Ranking minibinder variants against an ArsR-type helix-turn-helix protein

The site on this HTH arsR-type domain-containing protein, from the Patescibacteria group, posed a problem of mixed chemistry. Leucines, an isoleucine, a valine and aromatic rings lay among arginines, lysines and acids, mostly on helices. A binder had to cover the greasy parts without stranding charged groups away from water. All structures and outcomes here were computed predictions, and none was tested experimentally.

Target sequence: METLGKILGNPARIKIMRLFLLNRGKGFKSKDIVQKSRVSSDSVRRELRLLASVNFIKKRSKAYPEWYFNSSFKYAEPFKDLLVRSDSLNKQKLLAHFRHVGRVKLLVVSGAFIKNDDSRVDLLIVGDKLKRGKIEKGIKKLEAEIGAELIYAVFDTKEFIYRLNMYDKLVRDILDYPHEVLVQVKELSTQALKKA

Starting 84-residue minibinder: MLTPEQKKFMEKLEEQAEKLIEELKNAKPEEREKVKQRFFEVIENFSEFAKKNFNQGAKDAFFALVFLLIGEFLEVRMELKKAD

This is the structural model for those sequences.
């Protein structure tokens, strides 16, 4: 959310805070944070010092410092709700990450995108001539924006229809739990999803 | 570190933010969204001024205050939702 960046200072700070809120109990070196958040090394160094000064994170080991979320931080749940469990889903921004990955016929979101912790899959993409490398790049960019790893499934149309007809557990786990459809063509209509 | 003017600026933010936190505690459920909008509007206005006019040390102190105030506001909001 761009408004959060204005309130909390900048988007880089938001990405780093999300990373720690979603990975409590994990230690990160500065290199890991740069890679996972896609924030510049200089920005990461500065933000880590600032977040430590307000007791959001702590540093372990002086020789090879790792940073971890402070388990005693009083406002962990309020900030997780604000920064991660947002009610707003920007469909246009999400879809932009998959604009040129092939012929997307069905795109379904769940889990992290709709605040459903019971869902085992966050994103389903079905289509033809899908370029899996480009999808992976889009996923990595999206992961950096939300500060969490995404569990996703990608199927060619024929494979998806086959799995649907065979009551495949992965497909059922997506469609039988709360979800939202962002892209759907007529051949993968509501009738096909109602067999769920 | 902070100039007297910067301290007064931050005290004004704290005063306005704490009034809105208290207003949230007493608000009817249908009024809470407006209180939240005003709270973040106040934070945003002060943040824009600090971003343009404070040196880095003062910006860091400002962030620490904003961070605390947001935490307090959101904790109250979460507690009110649980009580409803």
């Amino acid at each position: 959310m761009e408004t959060l960046g204005k309130i909390l200072g900048n988007p880089a700070r938001i990405k780093i805070m999300r990373l720690f809120l979603l990975n409590r109990g994990k230690g990160f070196k500065s290199k890991d944070i740069v890679q996972k958040s896609r924030v510049s090394s200089d920005s990461v160094r500065r933000e880590l010092r600032l977040l430590a000064s307000v007791n959001f994170i702590k540093k372990r080991s002086k020789a090879y410092p790792e940073w971890y979320f402070n388990s005693s931080f009083k406002y962990a749940e309020p900030f997780k709700d604000l920064l991660v469990r947002s009610d707003s889903l920007n469909k246009q921004k999400l879809l932009a990450h998959f604009r040129h990955v092939g012929r997307v016929k069905l795109l379904v979101v769940s889990g992290a995108f709709i605040k459903n912790d019971d869902s085992r899959v966050d994103l389903l993409i079905v289509g033809d001539k899908l370029k899996r490398g480009k999808i992976e790049k889009g996923i990595k960019k999206l992961e950096a924006e939300i500060g969490a790893e995404l569990i996703y499934a990608v199927f060619d149309t024929k494979e998806f229809i086959y799995r649907l007809n065979m009551y495949d557990k992965l497909v059922r786990d997506i469609l039988d739990y709360p979800h939202e459809v962002l892209v759907q063509v007529k051949e993968l209509s509501t009738q096909a999803l109602k067999k769920a | 570190m902070l100039t007297p003017e910067q301290k007064k600026f931050m005290e004004k933010l704290e005063e306005q933010a704490e009034k809105l936190i208290e207003e949230l505690k007493n608000a009817k459920p249908e009024e809470r969204e407006k209180v939240k909008q005003r709270f973040f509007e106040v934070i945003e206005n002060f943040s824009e001024f600090a971003k343009k006019n404070f040196n880095q040390g003062a910006k860091d102190a400002f962030f620490a205050l904003v961070f605390l105030l947001i935490g307090e506001f959101l904790e109250v909001r979460m507690e009110l939702k649980k009580a409803d």

Each round changed the parent sequence, meaning the best design up to that point, and was compared with it. Changed positions were on the binder's third helix unless noted.

Round 1 combined F to L at position 67 with L to R at position 74. F67 had rested against target M17, V54, F56, F73 and F79, and L74 against target P78 and L82. The pair ranked lower. L67 kept only M17 and F79, while R74 formed a salt bridge with target D81 and a hydrogen bond to the P78 backbone. Lost hydrophobic contact may have outweighed these polar gains, though neither change was tested alone.

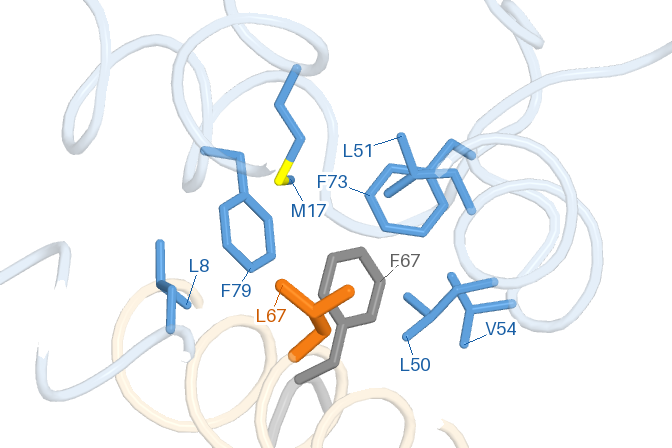
F to L at position 67, with the old side chain gray, the new one orange, and target residues including M17, V54 and F79 blue. Only one of the repeated predictions is pictured each time, with dashes for its possible hydrogen bonds; the discussion ignores those that don't recur across predictions.

Round 2 changed G to N at position 71, where the glycine had grazed target Y75 and F79. The calculation strongly disfavored it, and the binder could not be placed reliably. Glycine has no side chain, so it probably allowed a closer approach than asparagine could.

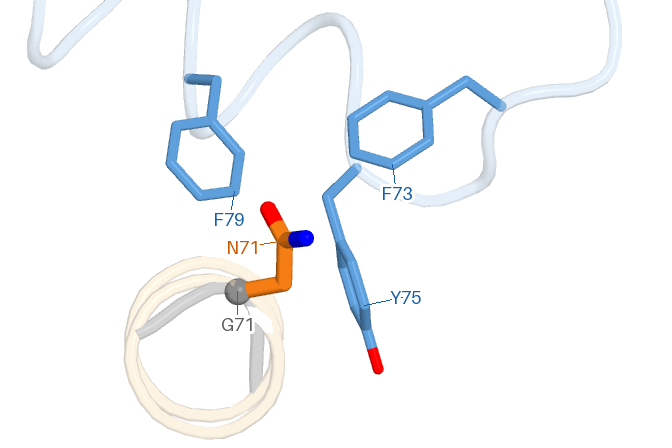
G to N at position 71, laid onto the parent's pose beside target F73, Y75 and F79.

Round 3 tried F to I at position 63, whose ring had contacted target L8, R13, L50, L51 and V54. This variant came out far behind, with no dependable arrangement of the complex. A shorter, branched hydrophobe may have fitted poorly where the flat ring had been.

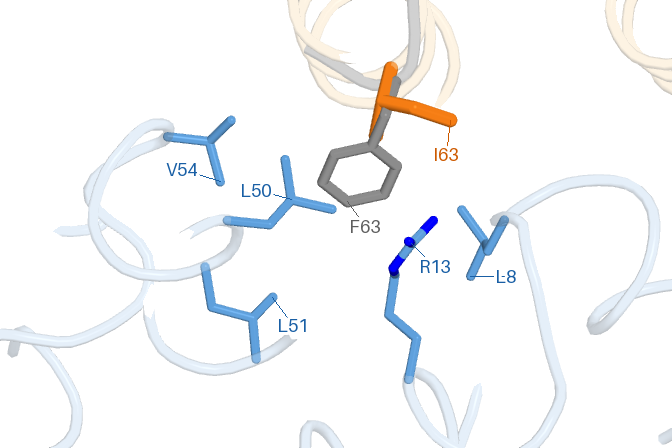
F to I at position 63, with target L8, R13, L50, L51 and V54.

In round 4 the change was E to G at position 72, which had only brushed target Y75. It ranked far lower. The glycine made the same marginal contact, so the contacts did not explain the drop. A second glycine directly after binder G71 may have destabilized the helix.

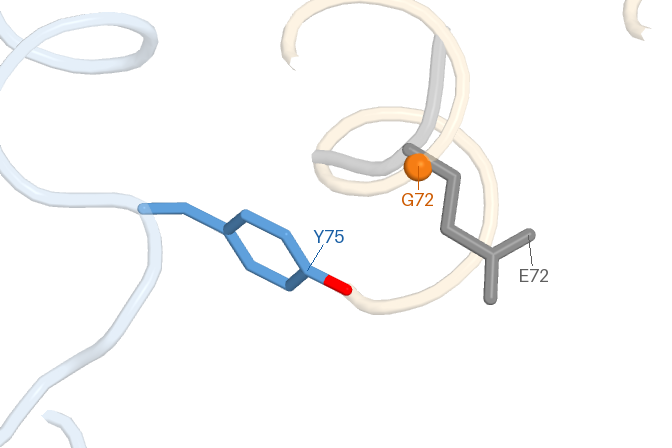
E to G at position 72, beside target Y75.

Round 5 made F to D at position 63, removing the ring from among target L8, R13, L50, L51 and V54. The calculation favored it, and it became the parent sequence. D63 formed a salt bridge with R13 and still touched L50, while binder D60 paired with target R49. Although the surroundings were largely hydrophobic, matching the arginine's charge apparently repaid the loss of the ring.

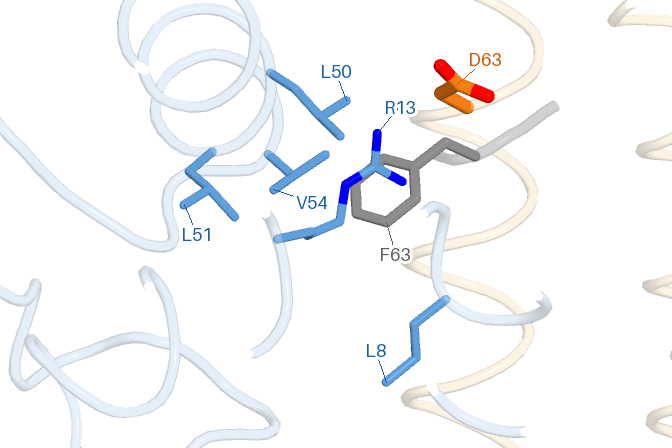
F to D at position 63, among target L8, R13, L50, L51 and V54.

Round 6 changed F to I at position 67, where the ring had been touching target M17, L51, V54, F56, F73 and F79. Isoleucine came out ahead and was carried forward. It reached only target L50 and F79, but binder D63 now lay against target R13 as well as pairing with its charge. The smaller side chain may have let the helix settle more comfortably, which would explain how fewer contacts could accompany a better rank.

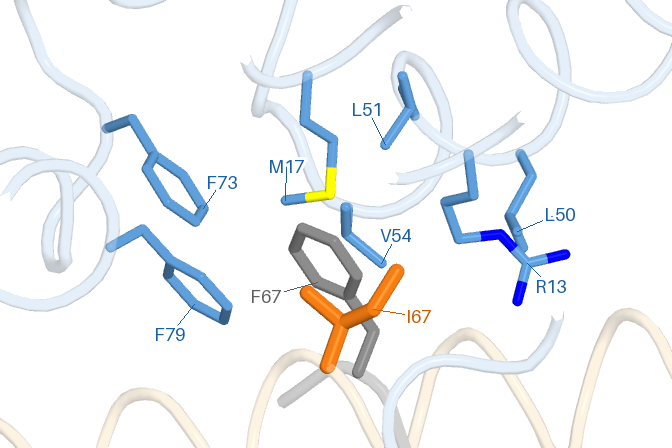
F to I at position 67, with target R13, M17, L50, V54 and F79.

Round 7 made K to F at position 36, on the second helix, where the lysine had no consistent target contact. The ranking was essentially unchanged, and the parent sequence stayed. F36 just skimmed target L82, probably too far out to bury much surface.

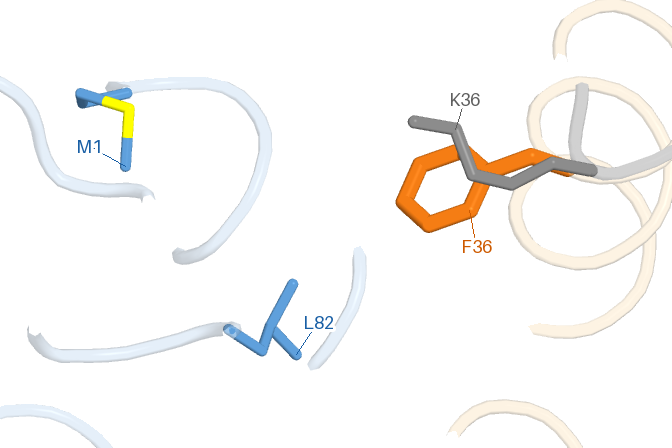
K to F at position 36, near target M1 and L82.

Round 8 paired Q to E at position 56 with L to M at position 74. Q56 had lightly touched target R46, and L74 had sat against target P78 and L82. The prediction was about level, so neither was kept. E56 made a salt bridge with R46, and M74 retained the leucine's partners. The methionine looked like an even exchange, and the ion pair may have been too exposed to add much.

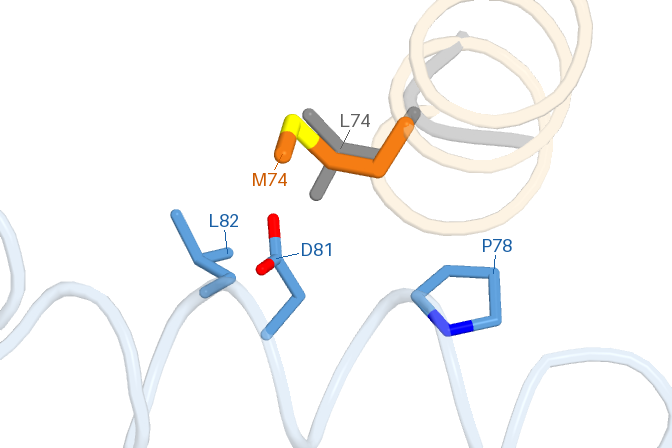
L to M at position 74, with target P78, D81 and L82.

Round 9 tested Q to E at position 56 alone, again replacing the glutamine's faint contact with target R46. It ranked alongside the parent sequence and was not retained. E56 only grazed target R46 and R49, although binder D60 gained a salt bridge with R49, as it had in round 8. Extra charge pairing at this edge seemed to matter little.

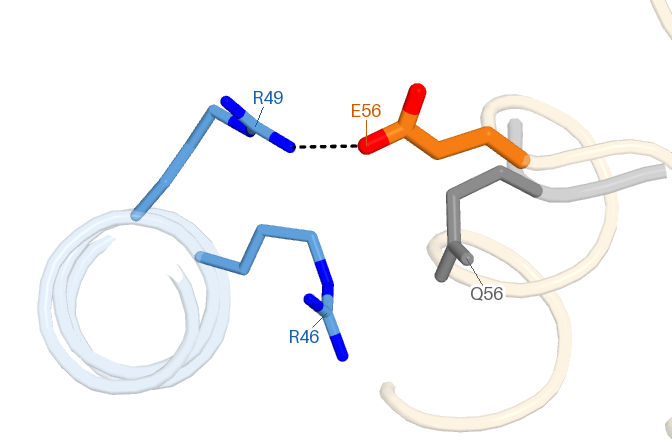
Q to E at position 56, near target R46 and R49.

Round 10 brought A to R at position 64 and I to F at position 67. A64 had been just within reach of target L50, S53 and V54, and I67 had contacted target L50 and F79. The combination was disfavored. R64 leaned on S53 and V54 and the ring recovered its broad contacts, but binder D63 lost its close packing with target R13. Given round 6, the phenylalanine probably bore some of the cost, while the arginine's effect remained unclear.

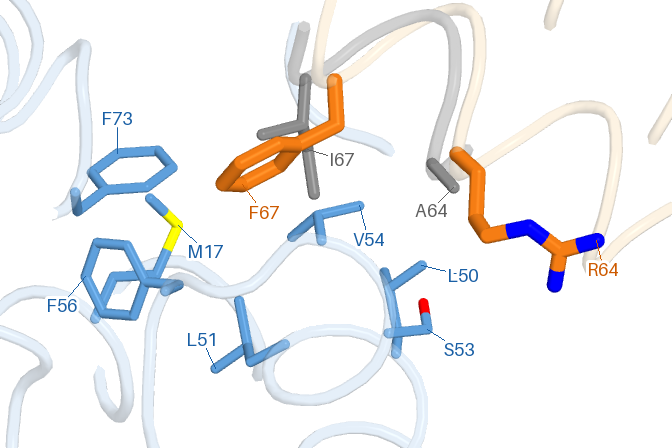
A to R at position 64 and I to F at position 67, with target M17, L50, S53, V54 and F56.

Round 11 combined I to L at position 70 with E to L at position 75. I70 had touched target I7 and F79, and E75 had lain against target Y75. The variant ranked higher, and both changes entered the parent sequence. L70 nestled against target L8, F79 and L82, and L75 covered target K74, Y75 and P78. Binder E72 also gained a salt bridge with K74. Better coverage of nonpolar surface was a plausible reason, but the credit could not be divided between the leucines.

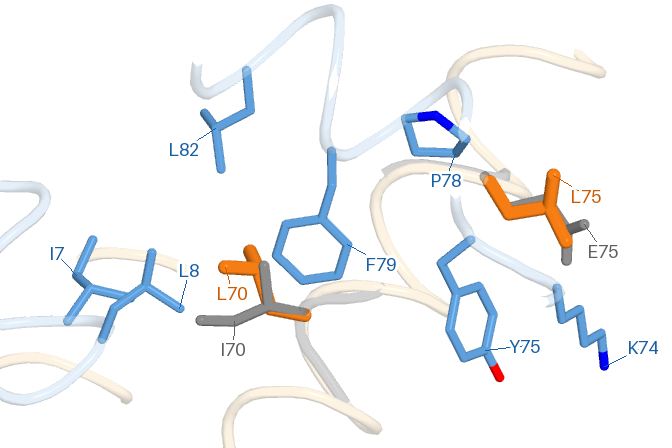
I to L at position 70 and E to L at position 75, with target I7, L8, K74, Y75, P78, F79 and L82.

Round 12 changed M to K at position 78, which had stretched across target E77, P78 and D81. The calculation showed no real preference, and methionine stayed. K78 kept the E77 contact and formed a salt bridge with D81, perhaps just offsetting the lost contact with P78.

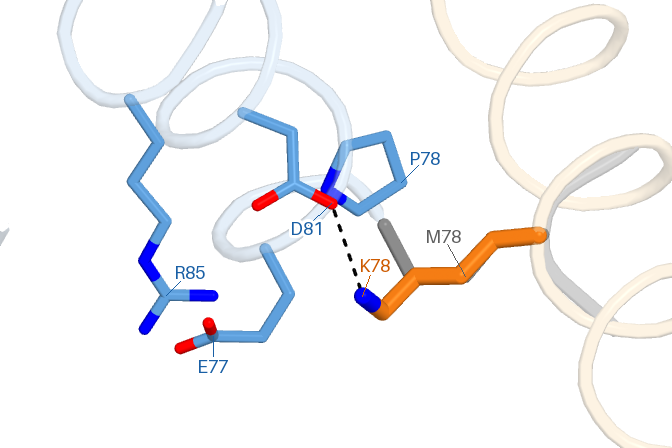
M to K at position 78, with target E77, P78, D81 and R85.

Round 13 made D to Y at position 63 and V to L at position 66. D63 had been paired with target R13, and V66 had rested on target I7. The result was roughly a tie, leaving the parent sequence in place. Y63 lay against target L8, G9 and R13, while L66 only skimmed target I7 and L8. A ring against arginine might have substituted for the salt bridge, or the two changes might have cancelled out.

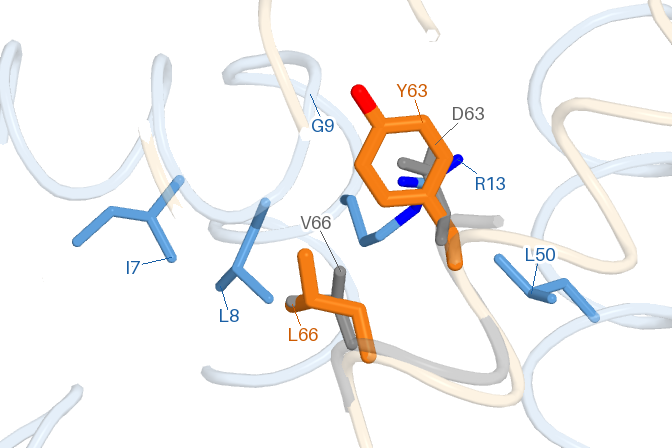
D to Y at position 63 and V to L at position 66, with target I7, L8, G9, R13 and L50.

Round 14 tried M to Y at position 78, opposite the methionine's target partners E77, P78 and D81. It came out neither ahead nor behind and was set aside. Tyrosine touched the same residues, suggesting a position tolerant of quite different large side chains.

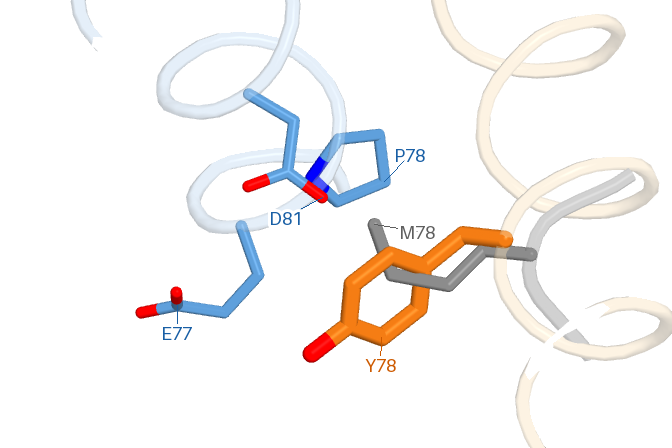
M to Y at position 78, with target E77, P78 and D81.

Round 15 changed G to I at position 71, where the glycine had made glancing contact with target Y75, P78 and F79. The variant fell far behind, and no trustworthy placement emerged. With both polar asparagine and nonpolar isoleucine strongly disfavored, lack of room was the likeliest explanation.

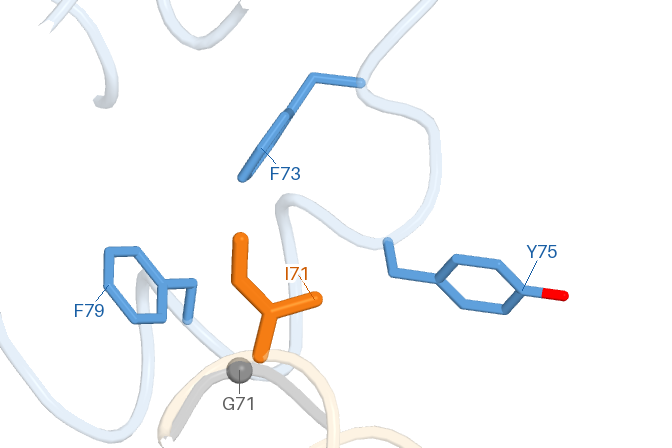
G to I at position 71, with target F73, Y75 and F79.

Round 16 joined D to T at position 63 with L to D at position 75. D63 had held the salt bridge to target R13, and L75 had covered target K74, Y75 and P78. Together they ranked lower. T63 touched R13 and target L50 without a charge pair, and D75 no longer reached K74. Binder E72 also lost its salt bridge to K74 and its hydrogen bond to Y75. Either change could have been responsible.

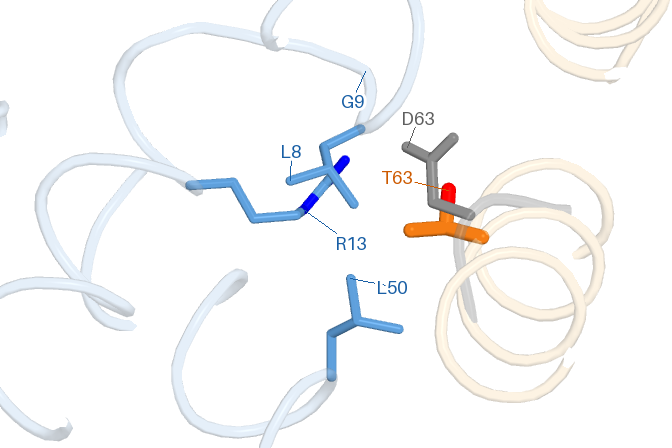
D to T at position 63, with target L8, G9, R13 and L50.

Round 17 made E to D at position 48, on the second helix, and L to Y at position 75. E48 had brushed target K6, and L75 had contacted target K74, Y75 and P78. The ranking hardly moved, and neither change was adopted. D48 had no consistent partner, while the binder's new tyrosine kept the leucine's contacts and probably did a similar job.

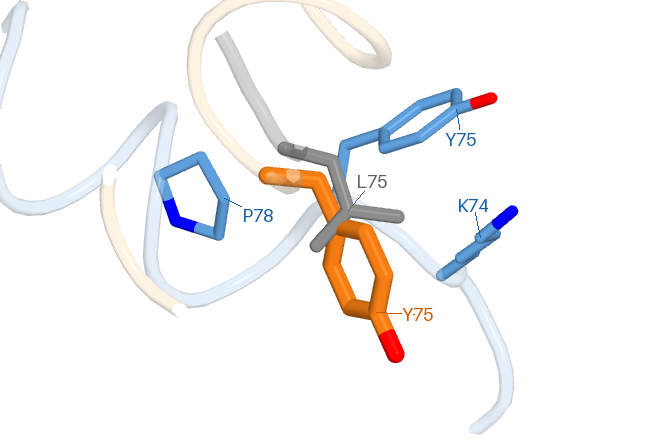
L to Y at binder position 75, with target K74, Y75 and P78.

The best design overall was the one from round 11, carrying D63, I67, L70 and L75. It ranked far higher than the start, and its interface was predicted with confidence.

Final sequence: MLTPEQKKFMEKLEEQAEKLIEELKNAKPEEREKVKQRFFEVIENFSEFAKKNFNQGAKDAFDALVILLLGEFLLVRMELKKAD

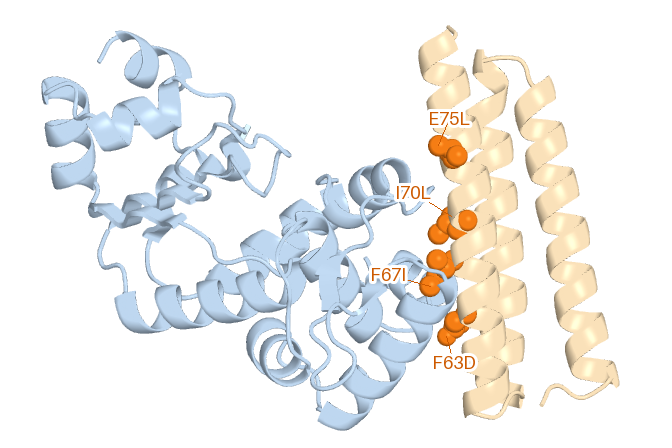
The whole final complex, with the target pale blue, the binder pale orange, and side chains that differ from the start as orange spheres.

Taken together, the predictions favored a binder whose third helix carried most of the interface, supported by F40 and I43 against target I7 and by a hydrogen bond from S47 to the target K6 backbone. The preferred design had medium-sized aliphatic side chains at positions 67, 70, 74 and 75, covering target L8, V54, Y75, P78, F79 and L82. Acids flanked them, with D63 meeting target R13 and E72 meeting target K74 and Y75. Tyrosine appeared tolerable at binder positions 63 and 75, though only tested alongside other changes. Position 78 accepted methionine, lysine or tyrosine, and the peripheral changes at 36 and 56 brought no gain.

Above all, the predictions favored keeping glycine at binder position 71 and avoiding glycine at 72 or isoleucine at 63. They also preferred isoleucine to phenylalanine at 67, even though the ring touched more of the target.